The target is the bacterial ABC transporter ATP-binding protein NatA, and the binder is a 69-residue minibinder.

Target sequence: MRSDFTKDKNIKVKDVCKYFGKTQVLDHVNMECRQGEITGIIGRNGAGKTVLFKIICGLLSLDSGEILINGIKREKQADVLPSVGIIIEEPAFLKYYSGIKNLEYLYMINHKNNRQYLESIMEKVGLDPKSKKHVGKYSMGMRQRLAIAQSIMEEPDFLVLDEPFNGLDSHGVNEMRELFLELKKRGKVILIASHNSEDINILCDNVYSMESGVLKVLH

Starting binder sequence: GEAERLERVQDERMRAVERGRREGASPANRERLKLLLIEAIQLAARPGRVIEPFADRFMAEHLEVIRSQ

The predicted pose of the binder on its target:
């Protein structure tokens, strides 16, 4: 009964190049992220992963090549990825507000507020939903957990997560891996970047390596 | 650099608000506003910076646009 793959959600990146001035930061990048799979990118900081993620999400333009979302070619200029949860660059929040208040703030851009639901999201990431602690007092691990909560709270079709395990101890990594595996089972398109190959190899169905703006299939 | 990025975000916020009044609070426009707010928070998340009043005004204006449509 799987006769209509054009309805499957995916991201396809075809021969994408990007320059900042004369410096080429992406060099003919090719990849595909399929619904129900976790796609990983391994690479050092500065290899081009963040630039690629910004281009995929519509936060940065590409210079040549194409991006297709759900089989539909996107304009080079500025079409944001619909229904996306993101962690791009270091996570940051309104430091004088609590975790739950930060989530409510972003949630209400697209939704009627639902504090009870958002509290359940905080619990899913191992944060105390009733805490009045200001995010400015959060540890790195707590900020990372809040960033993951923010990325999933709107139940997006696409997750684009740069270094989602930074700041987490081994227990936290295991908890978040379980969460991402659950989201995979629910048919999400999940793209994760990390410099830590062990986390990527354990979690991801497809793995790429990025070095100096060149992306290659590893397995 | 960073001052220019924040000024750009403020300019894009104003354009998104005006578009919202003309076109309604479409899902695409709301998503753009959310991403712009996230970027603004990242730019201002340095020690000694307080961005909560900017974020509060941004949200109030965004909700007013949605409700007026």

Every structure described here was predicted, and every verdict on binding was computed from such structures rather than measured.

## Candidate 1: E52Q + A55L

Both mutations fell on the binder's third helix, and together they were computed to be roughly neutral, so the starting design remained the incumbent. The binder's E52 had packed against the target's L94, Y96 and Y97 and hydrogen-bonded to the backbone of K95 and Y96; Q52 kept no steady contact. A55 had touched L94 and Y105, whereas L55 held only L94. Nearby backbone hydrogen bonds from the binder's R46 and R49 to K95 also disappeared. With so much lost, a neutral result is not explained by the contacts, although R30 gained a hydrogen bond to the backbone of I109.

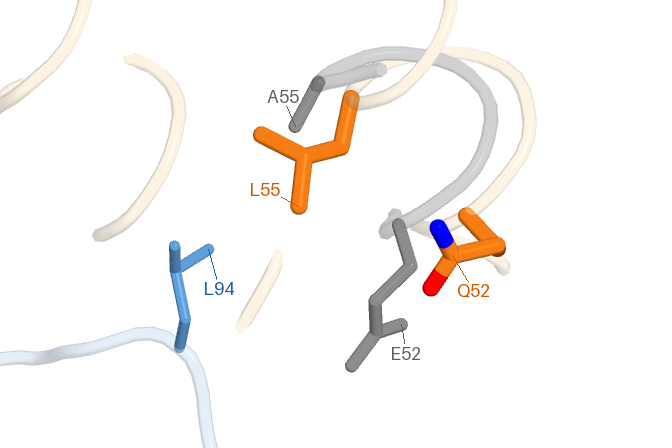
E52Q + A55L beside target residue L94, with the old binder laid onto the new pose; old side chains are gray, new ones orange and the target blue. Each close-up shows one of several predicted models, with close polar atoms joined by dashes; some don't hold up in repeat predictions, and the text doesn't count them.

## Candidate 2: A28R

This mutation, at the start of the binder's second helix, was computed to be favorable and became the new incumbent. A28 had made only slight contact with the target's V80. R28 formed a salt bridge with the target's D79, and the neighboring binder residue R32 came to pack against V80. The likely reason is simple charge pairing: a positive side chain suits an acidic loop residue that alanine could not engage.

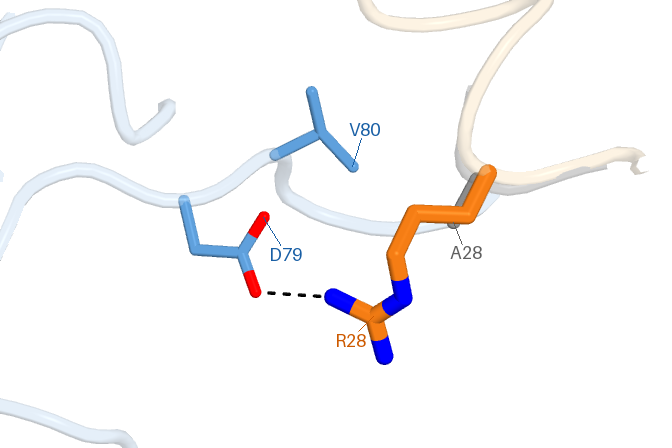
A28R beside target residues D79 and V80.

## Candidate 3: L37F + Q42N

On the second helix, this pair was computed to be strongly favorable, and both mutations were carried forward. L37 had only brushed the target's L106 and I109; F37 packed firmly on both. Q42 had hydrogen-bonded to the backbone of I88, while N42 packed on P91 and hydrogen-bonded to the backbone of A92 and F93. A larger aromatic ring probably covers the greasy L106 and I109 better than leucine, but the two mutations arrived together and their shares cannot be separated.

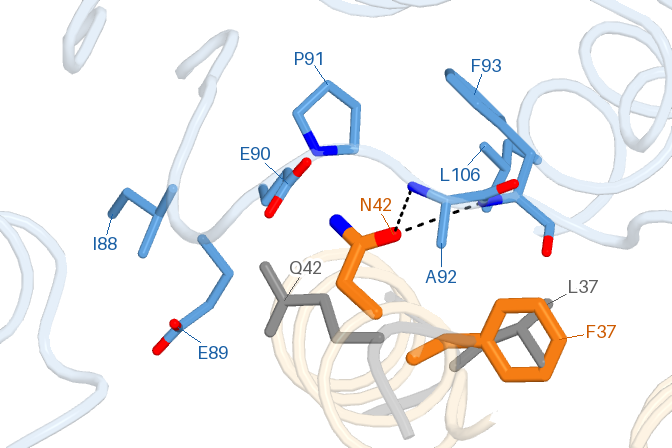
L37F + Q42N beside target residues I88, E89, E90, P91, A92, F93 and L106.

## Candidate 4: R28E + F37L + L63Q

Two of these mutations altered residues new to the incumbent, and the third lay on the third helix. The set was computed to be strongly unfavorable and was dropped. E28 placed a negative charge near the target's D79, where R28 had formed a salt bridge. L37 kept L106 but lost I109, and Q63 had no steady contact where L63 had lightly touched M108. Charge repulsion at D79 plausibly contributed, though no single mutation can be held responsible.

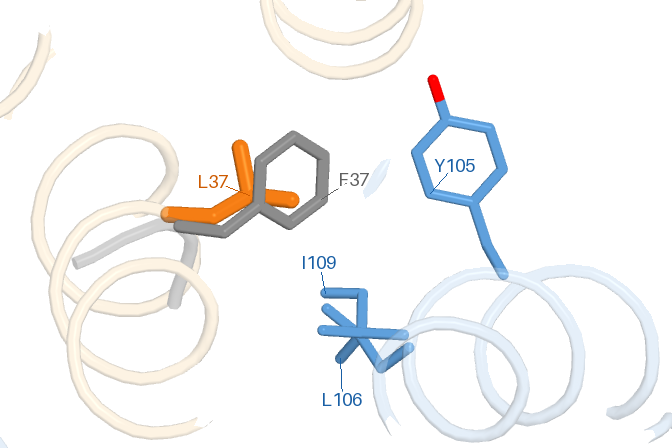
F37L beside target residues Y105, L106 and I109.

## Candidate 5: E31Q

This second-helix mutation was computed to be unfavorable, and the incumbent stayed. E31 had sat near the target's E154, a pairing of like charges. Q31 removed that charge, packed on V80 and P82, and hydrogen-bonded to the backbone of L81. On paper these contacts look like an improvement, so they do not explain the result.

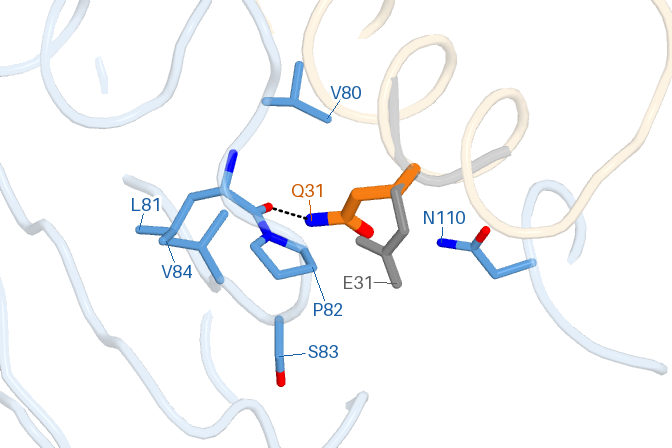
E31Q beside target residues V80, L81, P82, S83, V84 and N110.

## Candidate 6: I41Q

Also on the second helix, this mutation was computed to be strongly unfavorable and was not kept. In the incumbent, I41 packed on the target's F93. The prediction for Q41 was too uncertain to show where the side chain settled, so there were no new contacts to compare. Exchanging a greasy side chain for a polar one beside an aromatic residue is a real change in character, but the cause remains open.

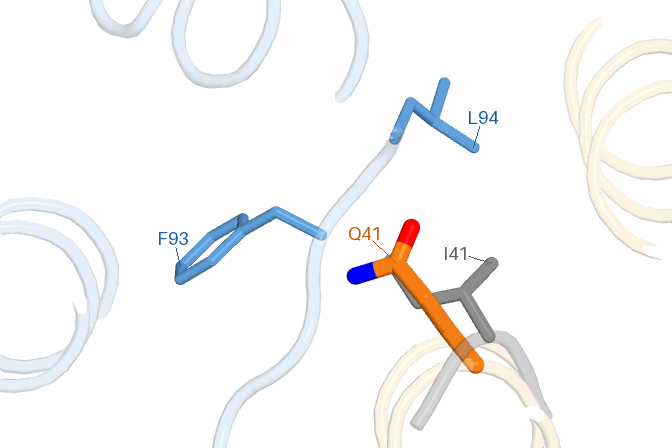
I41Q beside target residues F93 and L94.

## Candidate 7: R13M

Here the mutation lay on the binder's first helix, and it was computed to be favorable, giving a new incumbent. Neither R13 nor M13 made steady contact with the target. The changes appeared elsewhere in the binder: F37 added Y105, I41 added A92 and L63 packed on M108, while R32 lost V80 and L35 lost V84. Any benefit must therefore be indirect, and the contacts do not show how it arose.

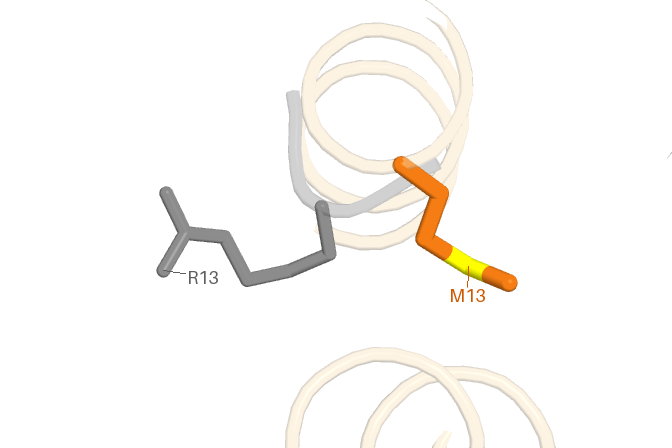
R13M, with the old binder laid onto the new pose; no target residue is close enough to be drawn.

## Candidate 8: E39L

This second-helix mutation was computed to be unfavorable and was set aside. E39 had made no steady contact, whereas L39 packed on the target's K54, L59, I88 and E89. The binder's pose shifted as well: R30 lost N110, F37 lost I109 and I41 lost L94, despite new contacts from the first helix. The new leucine may have gained its own contacts at the expense of better-placed ones.

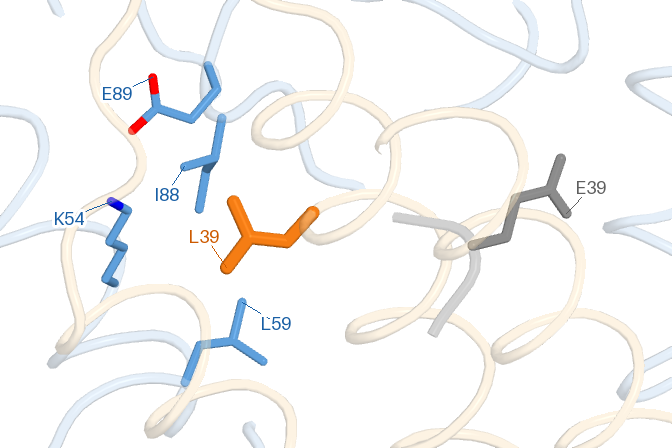
E39L beside target residues K54, L59, I88 and E89, with the old binder laid onto the new pose.

## Candidate 9: S26T + E31Q

One mutation sat in the loop before the second helix and the other on that helix. The pair was computed to be about neutral, leaving the incumbent in place. Neither S26 nor T26 had steady contact with the target. E31 had only grazed N110, while Q31 packed on V80 and P82. The added packing brought no clear computed gain.

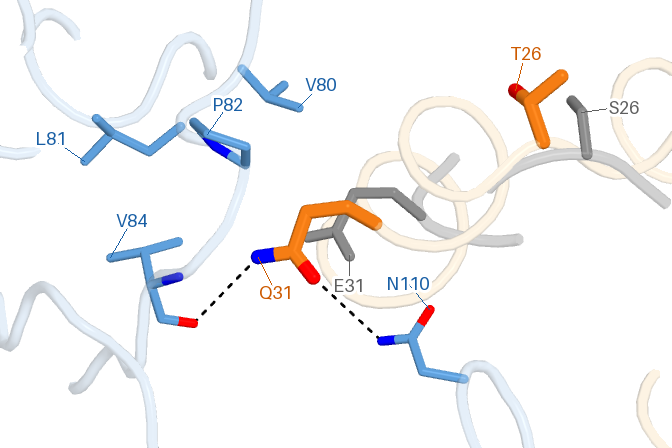
S26T + E31Q beside target residues V80, L81, P82, V84 and N110.

## Candidate 10: K34R + A55V

With one change on the second helix and one on the third, this candidate was computed to be unfavorable and was not carried forward. R34 retained K34's salt bridge with the target's E154 and hydrogen-bonded to the backbone of V84, but its packing moved from I109 to L106. V55 kept A55's contacts with L94 and Y105. Little here accounts for the decline, and the two mutations were not tested apart.

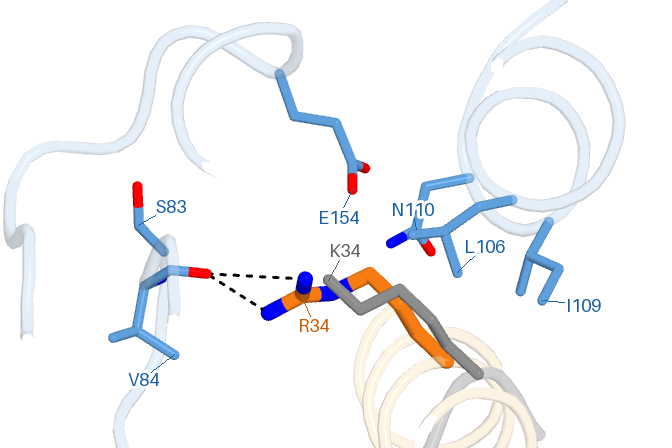
K34R beside target residues S83, V84, L106, I109, N110 and E154.

## Candidate 11: E31Q

Tried alone on the incumbent containing M13, this mutation was computed to be essentially neutral, and the incumbent stood. E31 barely reached the target's N110. Q31 packed on V80 and hydrogen-bonded to the backbone of L81, and R30 gained a hydrogen bond to the backbone of N110. The same change had been unfavorable before R13M, so its effect appears to depend on context.

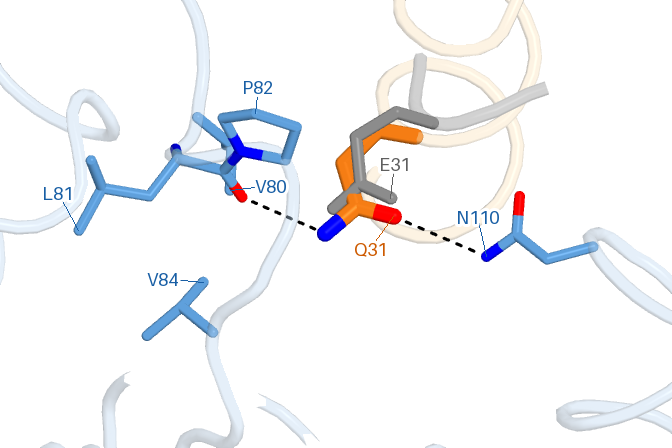
E31Q beside target residues V80, L81, P82, V84 and N110.

## Candidate 12: H62F

On the third helix, this mutation was computed to make no real difference, so H62 was retained. The histidine had hydrogen-bonded to the backbone of the target's I109; F62 packed against I109 instead. One plausible reading is that greasy contact roughly made up for the lost polar one.

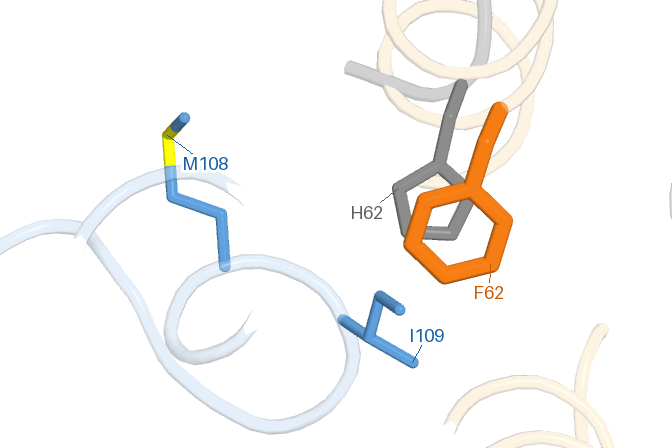
H62F beside target residues M108 and I109.

## Candidate 13: E31L + V50I + E52W

Spread over the second helix, the following loop and the third helix, these mutations were together computed to be strongly unfavorable and were rejected. In the incumbent, V50 packed on Y96, and E52 packed on L94, Y96 and Y97 while hydrogen-bonding to the backbone of K95 and Y96. None of the three new side chains could be placed reliably, so the contacts cannot show which mutation did the harm.

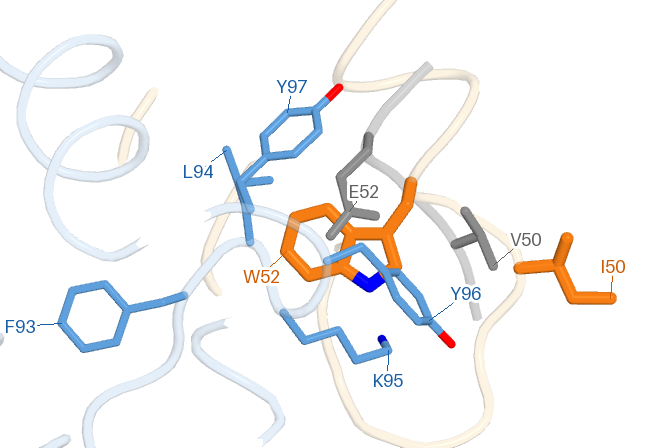
V50I + E52W beside target residues F93, L94, K95, Y96 and Y97, laid onto the earlier design's pose.

## Candidate 14: K34M + I41V + R46N

Two second-helix mutations and one loop mutation were computed, as a set, to be unfavorable; the incumbent held. M34 packed on L106 and I109 but gave up the salt bridge with the target's E154. V41 kept A92 and F93 but lost L94, and N46 lost R46's slight contact with K95. Losing the charge pairing may have mattered, since methionine cannot replace it, but the set does not isolate that effect.

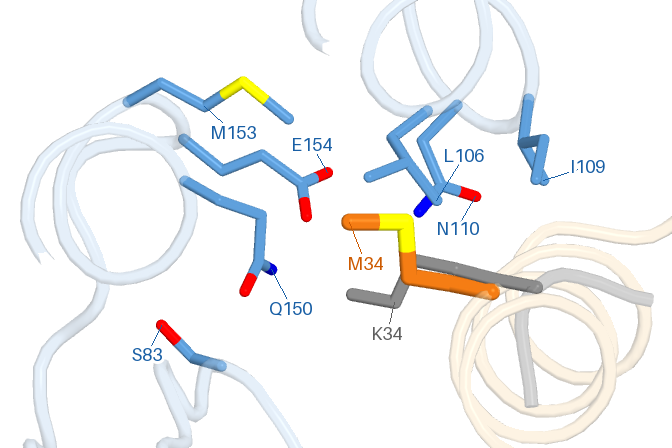
K34M beside target residues S83, L106, I109, N110, Q150, M153 and E154.

## Candidate 15: E2D + E31Q + I41Q

Combining a first-helix mutation with two on the second helix was computed to be favorable, and all three were carried forward. Neither E2 nor D2 had steady contact. Q31 packed on the target's V80, and Q41 kept F93 and L94 while losing A92. Elsewhere, F37 reached L94, I38 reached I86 and R32 packed on V80. E31Q alone had been neutral on this incumbent, and I41Q alone strongly unfavorable on an earlier one, so the gain cannot be assigned to any one mutation.

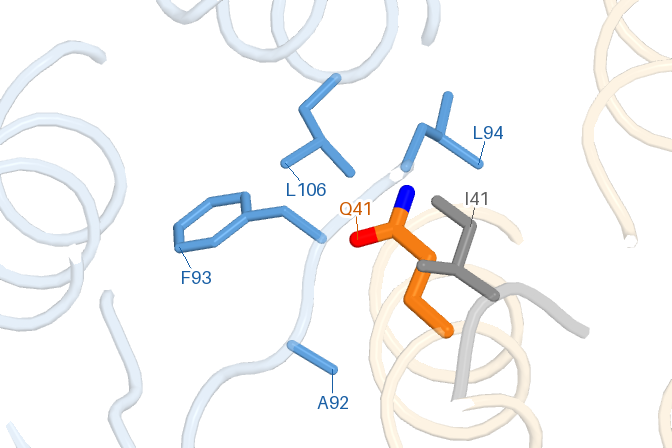
I41Q beside target residues A92, F93, L94 and L106.

## The best design and what this target wants

The last candidate was the best overall, computed to be strongly favorable relative to the start. It carried E2D, R13M, A28R, E31Q, L37F, I41Q and Q42N.

Final binder sequence: GDAERLERVQDEMMRAVERGRREGASPRNRQRLKLLFIEAQNLAARPGRVIEPFADRFMAEHLEVIRSQ

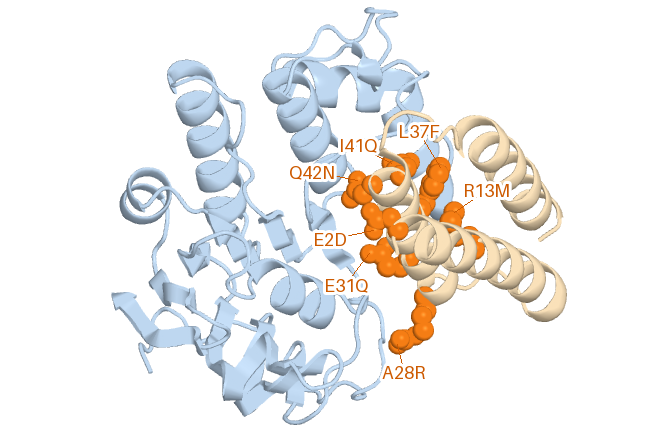
The whole final complex, with the target pale blue, the binder pale orange and side chains that differ from the start shown as orange spheres.

The predictions favor a second helix that carries most of the interface. At position 28 they favor a positive side chain facing the target's D79; arginine helped on its own, and glutamate appeared in a strongly unfavorable set. At 37 they favor an aromatic side chain over L106 and I109, and at 42 a small polar one reaching the backbone near A92, though these two arrived together. Lysine at 34 is best left alone: it pairs with E154, and arginine and methionine both appeared in unfavorable sets.

Other positions call for more caution. Glutamine at 31 or 41 seems to depend on the rest of the binder, so a result from one background should not be assumed in another. At 62, histidine and phenylalanine look interchangeable. On the third helix, E52 and A55 make many contacts with the L94–Y105 region, yet replacing both at once was neutral, so their importance is unproven.

The predictions advise against negative charge near D79 and against adding a greasy side chain at 39 merely to gain contacts. R13M adds a final lesson: a residue that never touches the target can still change the predicted outcome.